Target, a DUF1871 family protein from Clostridium: MINFAATKKVIDLWDPFGLIDFITPNEYDREIKRIVEKANKTNALTSEILANIIIDVFTKSFSGLFEKHEAECLEIARKVLESYK

Starting nanobody, numbered sequentially along its chain: QVQLVESGGGLVQAGGSLRLACIASGRTSDINSMAWFRQAPGKEREFVAAISWIGGLAYYGESVKGRFTISRDNAKNTVYLQMNRLKPEDTAVYFCAANTLRTTPSGELIKETFWGQGTQVTVSS

Modelled complex:
Amino acid sequence: MINFAATKKVIDLWDPFGLIDFITPNEYDREIKRIVEKANKTNALTSEILANIIIDVFTKSFSGLFEKHEAECLEIARKVLESYK
Amino acid sequence: QVQLVESGGGLVQAGGSLRLACIASGRTSDINSMAWFRQAPGKEREFVAAISWIGGLAYYGESVKGRFTISRDNAKNTVYLQMNRLKPEDTAVYFCAANTLRTTPSGELIKETFWGQGTQVTVSS
């Protein structure tokens, strides 16, 4: 239901650690791939489910250093889903 | 709007150390990360180090890895660059930068980068 390219546009713009513009445009590509894979195995994907996937993937990738609020992640999930309408 | 002021530059002999500081003011709650860049005469601006505001994730340019350490003090809105075992090749103007992220009332994400005016570091042989 979602793809890598559209999801990458949203996640890279969001840039939750603020590092892409300083270091490399591919910083989150591994996380984006994991998000897309998990989302596309989910029946009836909602913004709430996608937000939880985003939180889970980033938390695991960064050893718990990812501390964004659930409401922020929900808004990012909504933006990802809106890119397919 | 974020303002950045660097300090701690100067003249030091090769093998010596300096500690740079960059103090942020203004809308500092929007800061996502801070970084140091440097530019020597006639060269392109070079990435030195960056640190994320959440989590304290630090990254280094290859030419400084193992010699320089970036750190932050969130309470003072300050980032530091500890520079050890300095070489003449480290001579440059060092610039502090900050990336900010904010959300507009309409939900748009706005990213901006702010730069300090720079501080001169000179390493003599």
């Amino acid at each position: 239901m979602i793809n890598f390219a559209a999801t990458k546009k949203v996640i890279d713009l969001w840039d939750p650690f603020g590092l892409i513009d300083f270091i490399t445009p591919n910083e989150y590509d591994r996380e984006i791939k994991r998000i897309v894979e998990k989302a596309n195995k989910t029946n009836a994907l909602t913004s709430e489910i996608l937000a939880n996937i985003i939180i889970d993937v980033f938390t695991k990738s960064f050893s718990g250093l990812f501390e964004k609020h659930e409401a922020e992640c929900l808004e990012i999930a909504r933006k990802v889903l809106e890119s397919y309408k | 709007q974020v303002q950045l002021v660097e300090s701690g530059g100067g003249l030091v002999q090769a093998g010596g150390s300096l500690r740079l500081a960059c103090i942020a003011s203004g809308r500092t709650s929007d800061i996502n990360s801070m970084a140091w860049f440097r530019q020597a005469p006639g060269k392109e601006r070079e990435f030195v180090a960056a640190i994320s505001w959440i989590g304290g994730l630090a990254y280094y340019g290859e030419s400084v890895k193992g010699r320089f350490t970036i750190s932050r003090d969130n309470a003072k809105n300050t980032v530091y660059l500890q520079m050890n075992r300095l070489k003449p090749e480290d001579t440059a103007v060092y610039f502090c930068a900050a990336n900010t992220l904010r959300t507009t009332p309409s939900g748009e994400l706005i990213k901006e980068t702010f730069w300090g005016q720079g501080t001169q570091v000179t390493v003599s042989s």

All structures and binding effects described here are predicted by computation, and none has been measured.

## Mutant 1

Q: What does p.Gly107Asp/p.Lys111Arg, in the binder's CDR3, do to the starting design?

A: The predicted effect is positive, and this becomes the running best. Asp107 keeps glycine's backbone hydrogen bond to target Lys79 and adds salt bridges to target Arg78 and Lys79, despite acidic neighbours. Arg111 loses lysine's salt bridge to target Asp15 but keeps the one to Asp21, and its broader charged group hydrogen-bonds to the target backbone at Leu13 as well as Asp12. Either mutation could supply the gain.

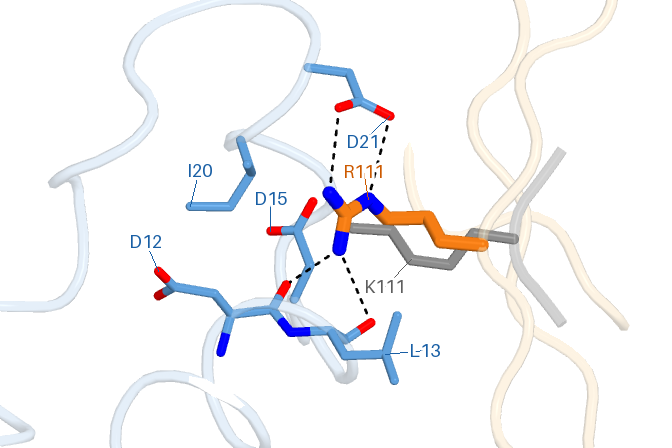
Binder p.Lys111Arg beside target Asp12, Leu13, Asp15 and Asp21, with the old side chain gray, the new one orange and target residues blue. Each close-up shows one of several predicted models, with close polar atoms joined by dashes; the text follows the consensus of the predictions, so the two can differ.

## Mutant 2

Q: How does p.Ser52Asp/p.Asn99Ile compare with the running best?

A: It is far less likely to bind, by the model. Binder Ser52 rested against target Phe17, while binder Asn99 touched target Phe22 and hydrogen-bonded to Asp21. A charge beside an aromatic ring or a lost polar partner could be costly, but the mutant cannot be placed reliably, so this is inference.

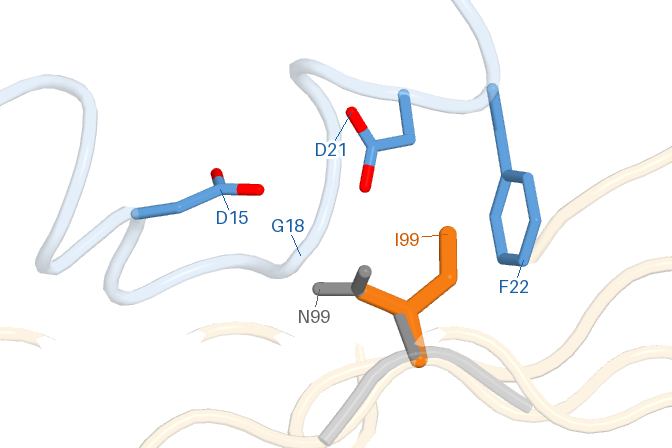
Binder p.Asn99Ile, overlaid on the earlier pose, near target Asp21 and Phe22.

## Mutant 3

Q: What follows from p.Leu109Tyr/p.Arg111Lys?

A: The predicted effect is negative. Binder Tyr109 keeps leucine's contacts with target Leu13 and Lys79 and adds Trp14 and Ile76. Binder Lys111 regains the salt bridge to target Asp15 but gives up the Leu13 backbone bond and the Ile20 contact. Those losses may outweigh the added packing, though neither mutation is isolated.

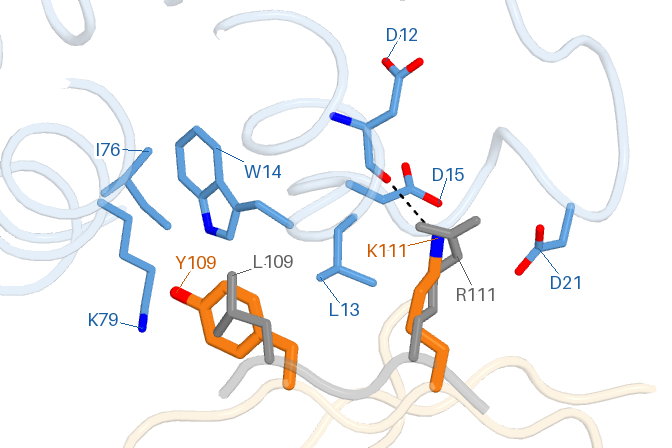
Binder p.Leu109Tyr/p.Arg111Lys with target Leu13, Trp14, Asp15, Asp21 and Ile76.

## Mutant 4

Q: And p.Ala98Leu/p.Leu101Met, both in CDR3?

A: By the model, binding is much less likely. Binder Ala98 only grazed target Phe22, and binder Leu101 lay against target Trp14. No dependable complex emerges to show which replacement is responsible.

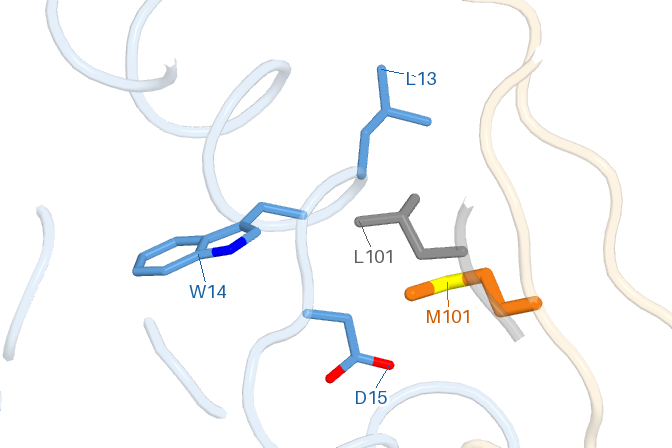
Binder p.Leu101Met beside target Leu13, Trp14 and Asp15.

## Mutant 5

Q: What if all three loops change, with p.Ser33Gln/p.Ser52Gly/p.Leu57Phe/p.Arg111Trp?

A: The predicted effect is strongly negative, and the binder's placement is uncertain. Its Ser33 bonded to the backbone of target Gly18, and its Ser52 and Leu57 met target Phe17. Tryptophan cannot reproduce arginine's salt bridge to target Asp21, which is one possible cost among several.

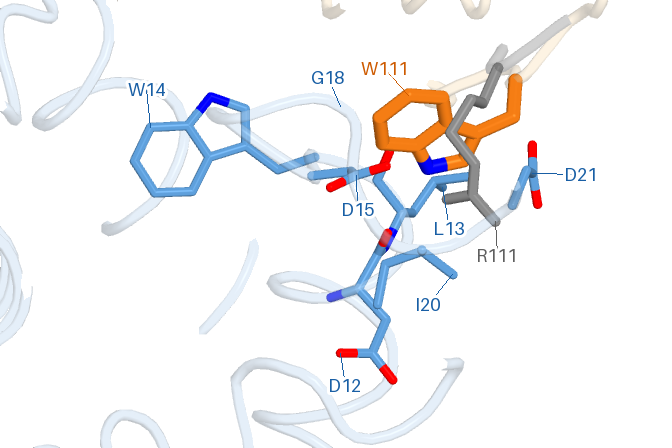
Binder p.Arg111Trp, overlaid on the earlier pose, near target Asp12, Leu13 and Asp21.

## Mutant 6

Q: How does p.Ala50Leu/p.Ile54Val/p.Thr113Asn fare?

A: It is more likely to bind, by the model, and becomes the running best. Where alanine reached only target Phe22, binder Leu50 also meets Leu19 and Ile23, plausibly covering this hydrophobic patch better. The smaller Val54 keeps target Phe17 and Phe66 but releases Lys68. Binder Asn113 retains threonine's hydrogen bond to target Asp21 and now packs against it too. The three mutations share the credit.

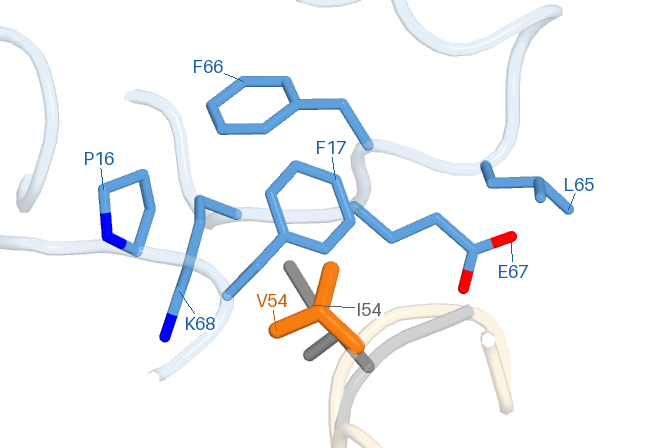
Binder p.Ile54Val beside target Phe17, Phe66 and Lys68.

## Mutant 7

Q: What comes of p.Val54Ile/p.Asn99Tyr/p.Leu101Val?

A: A large negative effect is predicted, with no trustworthy binding geometry. Earlier designs accommodated Ile54, so suspicion falls on the other two. Tyrosine may crowd target Phe22 where asparagine fitted, and valine may fall short of target Trp14, which leucine reached.

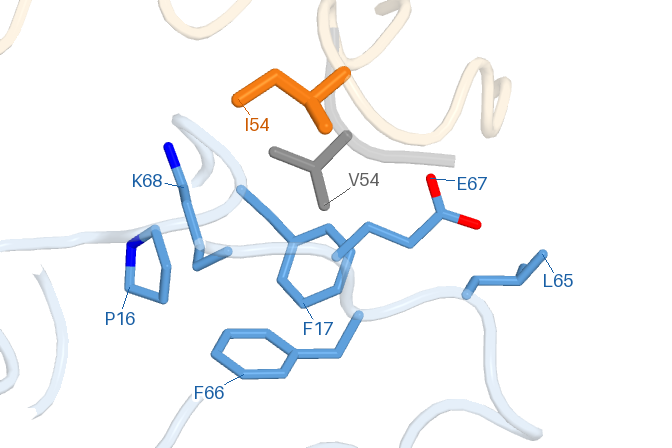
Binder p.Val54Ile, overlaid on the earlier pose, near target Phe17, Phe66 and Lys68.

## Mutant 8

Q: Which way does p.Asn32His/p.Gly55Arg move the prediction?

A: Sharply in the negative direction. Binder Asn32 hydrogen-bonded to target Lys68, and binder Gly55 just brushed target Leu65. Histidine might disturb that bond, or the loop might need glycine's flexibility, but the new contacts are too uncertain to tell.

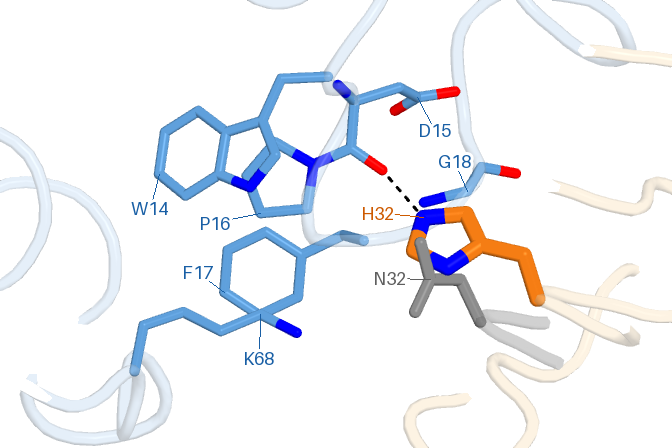
Binder p.Asn32His near target Asp15, Gly18 and Lys68.

## Mutant 9

Q: What about p.Ser33Ala/p.Val54Arg/p.Asn99Leu/p.Leu109Phe?

A: The model makes binding far less likely and settles on no clear arrangement. Alanine removes the hydroxyl available to bond with target Gly18. The other mutations alter side chains that met target Phe17, Phe22 and Trp14, respectively, so no single cause can be assigned.

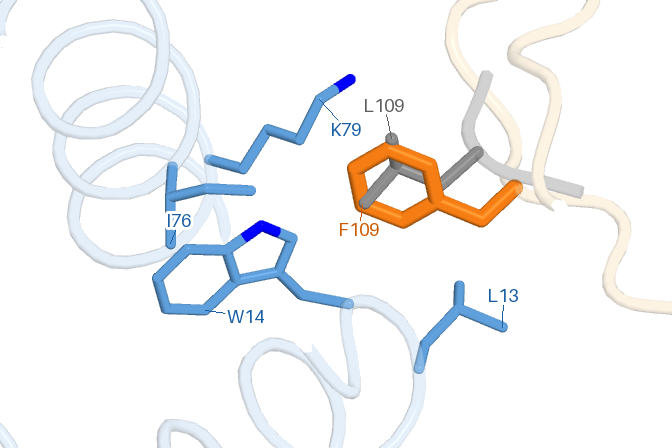
Binder p.Leu109Phe with target Leu13, Trp14, Ile76 and Lys79.

## Mutant 10

Q: What do two aromatic side chains, p.Gly55Trp/p.Leu101Phe, bring?

A: Their predicted effect is strongly negative. Unlike glycine, binder Trp55 packs against target Phe17 and Leu65 and bonds to the latter's backbone. Binder Phe101 keeps target Trp14 and adds Leu13. Meanwhile, binder Val54 loses target Phe17 and binder Leu109 loses target Trp14, so the new rings may be displacing their neighbours.

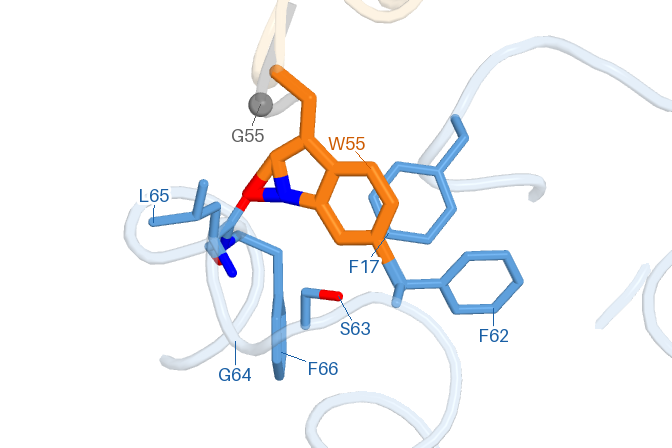
Binder p.Gly55Trp beside target Phe17, Phe62 and Leu65.

## Mutant 11

Q: What happens when p.Ser52Met/p.Tyr59Phe makes CDR2 less polar?

A: Binding becomes much less likely, by the model, and the complex is unresolved. Binder Ser52 hydrogen-bonded to the backbone of target Phe17, a role for which methionine is poorly suited. Phenylalanine could in principle preserve tyrosine's packing against target Leu19 and Ile23.

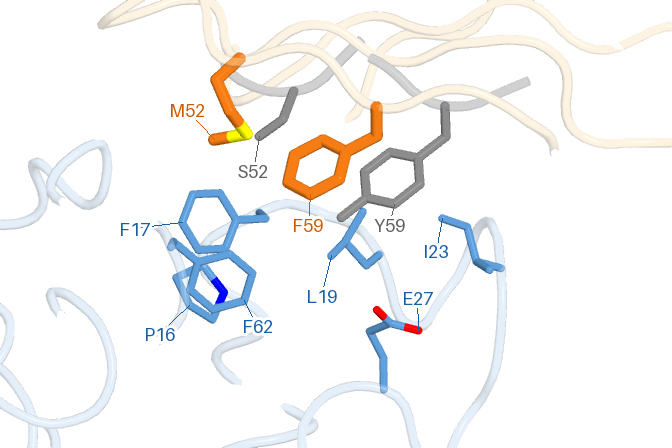
Binder p.Ser52Met/p.Tyr59Phe near target Phe17, Leu19 and Ile23.

## Mutant 12

Q: Where does p.Ala35Val/p.Tyr59Asn/p.Ala98Met/p.Leu109Asp lead?

A: To a large negative predicted effect, without a reliable structure. Both binder alanines bordered target Phe22, where extra bulk may not fit. Asp109 would also put a charge where leucine covered the hydrophobic target residues Leu13 and Trp14.

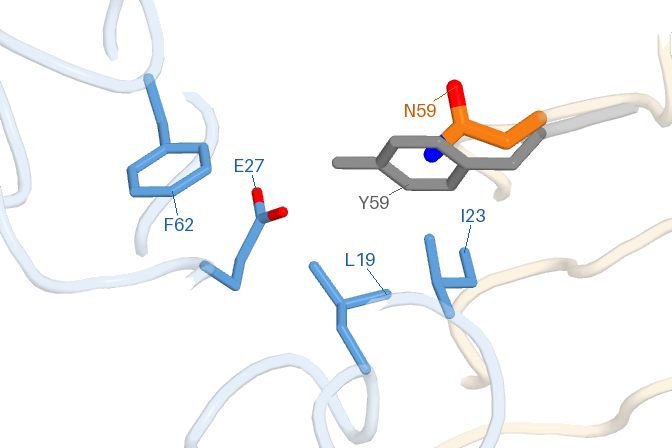
Binder p.Tyr59Asn, overlaid on the earlier pose, near target Leu19, Ile23 and Glu27.

## Mutant 13

Q: How does the binder respond to p.Leu50Ile/p.Ala97Thr?

A: It is far less likely to bind, by the model. Both original residues touched target Phe22, and both replacements branch close to the backbone. They may distort the space around that ring, although no credible placement confirms this.

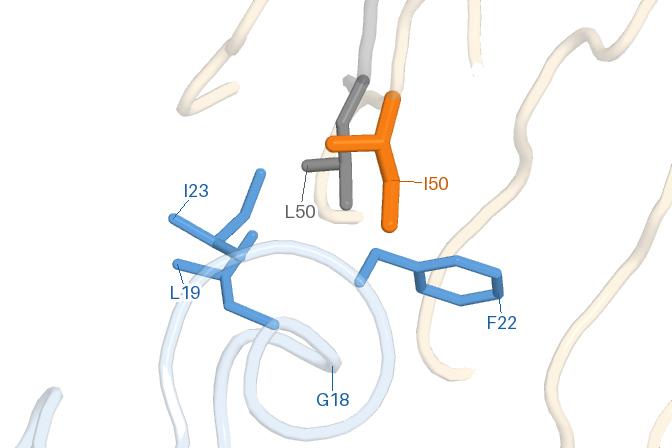
Binder p.Leu50Ile beside target Leu19, Phe22 and Ile23.

## Mutant 14

Q: What should we expect from p.Ser52Ala/p.Gly55Asp/p.Asn99Asp/p.Leu101Ile?

A: The predicted effect is heavily negative, and the new contacts remain unknown. Binder Ala52 lacks serine's hydroxyl for bonding to target Phe17. Binder Asp99, replacing a neutral neighbour of target Phe22, could also be repelled by target Asp21.

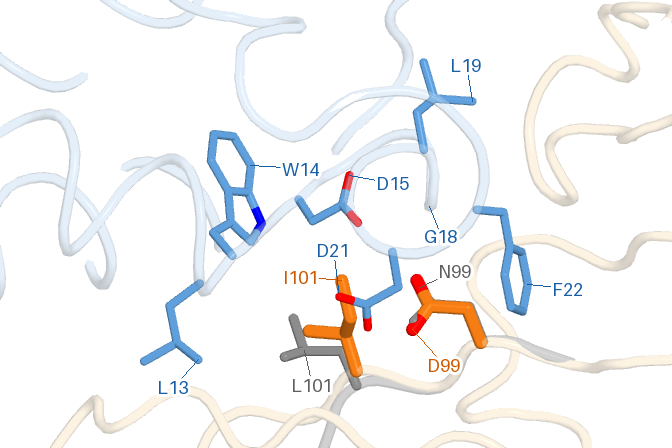
Binder p.Asn99Asp/p.Leu101Ile, overlaid on the earlier pose, near target Trp14, Asp21 and Phe22.

## Mutant 15

Q: How about p.Ser52Asn/p.Leu57Gln/p.Tyr59Gly/p.Arg111Ala?

A: By the model, this mutant is much less likely to bind, and its orientation is undetermined. Alanine cannot supply arginine's salt bridge to target Asp21, while glutamine brings polarity where leucine met target Phe17 and Phe62. Any of the four mutations may contribute.

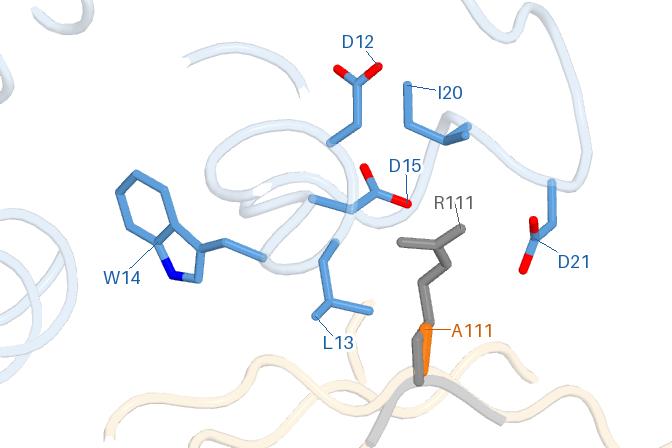
Binder p.Arg111Ala, overlaid on the earlier pose, near target Asp12, Leu13 and Asp21.

## Mutant 16

Q: What does p.Ala97Leu/p.Ala98Leu/p.Leu101Tyr/p.Asp107Arg do in CDR3?

A: It has a strongly negative predicted effect and yields no convincing complex. Reversing the charge at binder position 107 forfeits the salt bridge to target Lys79. The larger side chains may also crowd target Phe22 and Trp14.

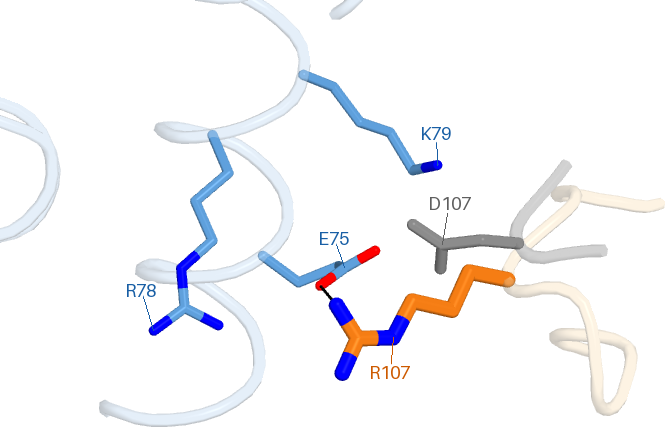
Binder p.Asp107Arg near target Glu75, Arg78 and Lys79.

## Mutant 17

Q: How does p.Tyr59Phe/p.Ala98Trp turn out?

A: Binding is far less likely, by the model. Binder Phe59 still meets target Leu19 and Ile23, and Trp98, like alanine, hardly reaches target Phe22. Elsewhere, binder Asn32 loses its bond to target Lys68, and binder Arg111 its packing against target Leu13. These modest changes do not explain so large a drop.

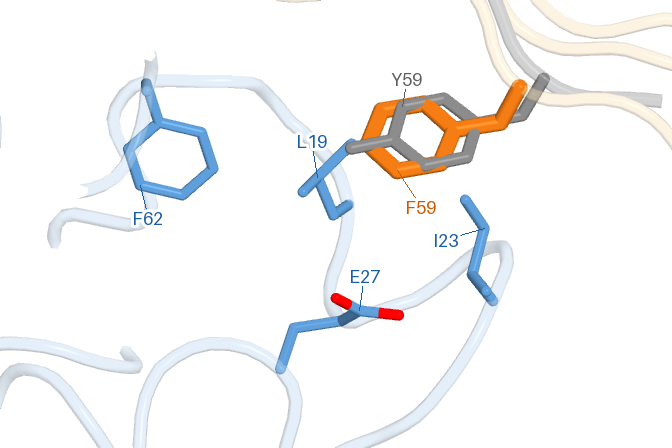
Binder p.Tyr59Phe beside target Leu19, Ile23 and Glu27.

## Mutant 18

Q: What results from p.Tyr59Ser/p.Leu101Lys/p.Glu108Asp/p.Leu109Phe?

A: The predicted effect is positive, and all four mutations are carried forward. Binder Phe109 keeps target Leu13 and Trp14 and exchanges Lys79 for Ile76, a plausible hydrophobic seat for a ring. Binder Lys101 trades packing against target Trp14 for a hydrogen bond to its backbone. On the binder, Ser59 gives up most of tyrosine's contact, Asp108 only skims the target, and Asp107 loses its salt bridge. Which mutation outweighs these losses is unresolved.

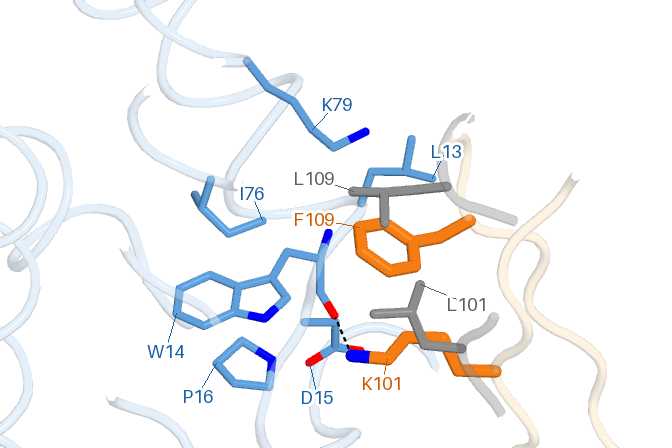
Binder p.Leu101Lys/p.Leu109Phe with target Leu13, Trp14, Ile76 and Lys79.

## The overall best

Mutant 18, which also carries the mutations of mutants 1 and 6, is the overall best. By the model, it is far more likely to bind than the starting design, and its interface is predicted with moderate confidence.

Final sequence: QVQLVESGGGLVQAGGSLRLACIASGRTSDINSMAWFRQAPGKEREFVALISWVGGLASYGESVKGRFTISRDNAKNTVYLQMNRLKPEDTAVYFCAANTKRTTPSDDFIRENFWGQGTQVTVSS

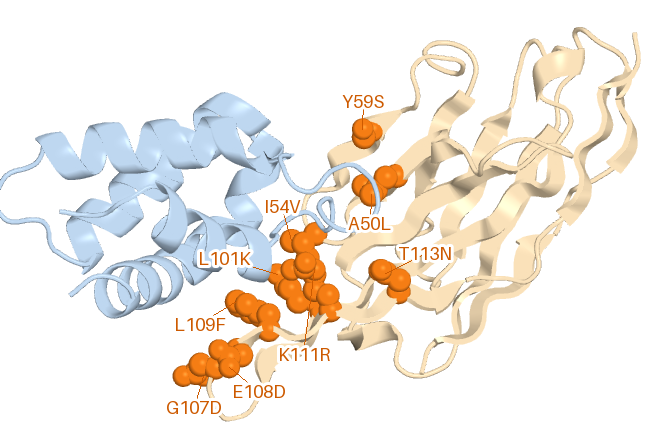
The final complex, with the target pale blue, the binder pale orange and side chains that differ from the start as orange spheres.

## What this target wants

The predictions favor a close fit around target Phe22. The binder supplies small residues at Ala35 and Ala97, an aromatic Phe37, and Leu50, which also covers target Leu19 and Ile23. Neutral amides at binder positions 99 and 113 suit the boundary between that ring and target Asp21.

Along the target's exposed backbone, they favor hydrogen-bonding partners: binder Asn32, Ser33, Ser52 and Lys101 meet target Asp15, Gly18, Phe17 and Trp14, respectively. Binder Arg111 combines such bonds with a salt bridge to target Asp21. Hydrophobic side chains complete the interface, with binder Leu57 against target Phe17, Phe62 and Leu65, and binder Phe109 against target Leu13, Trp14 and Ile76.

The predictions disfavor replacing binder Ser33, Ser52, Gly55, Leu57, Asn99 or Arg111, and enlarging the alanines at 35, 97 and 98. Since every mutant combines mutations, these are patterns rather than isolated effects. Extra contacts from a bulky ring are not enough on their own, so check what its neighbours lose.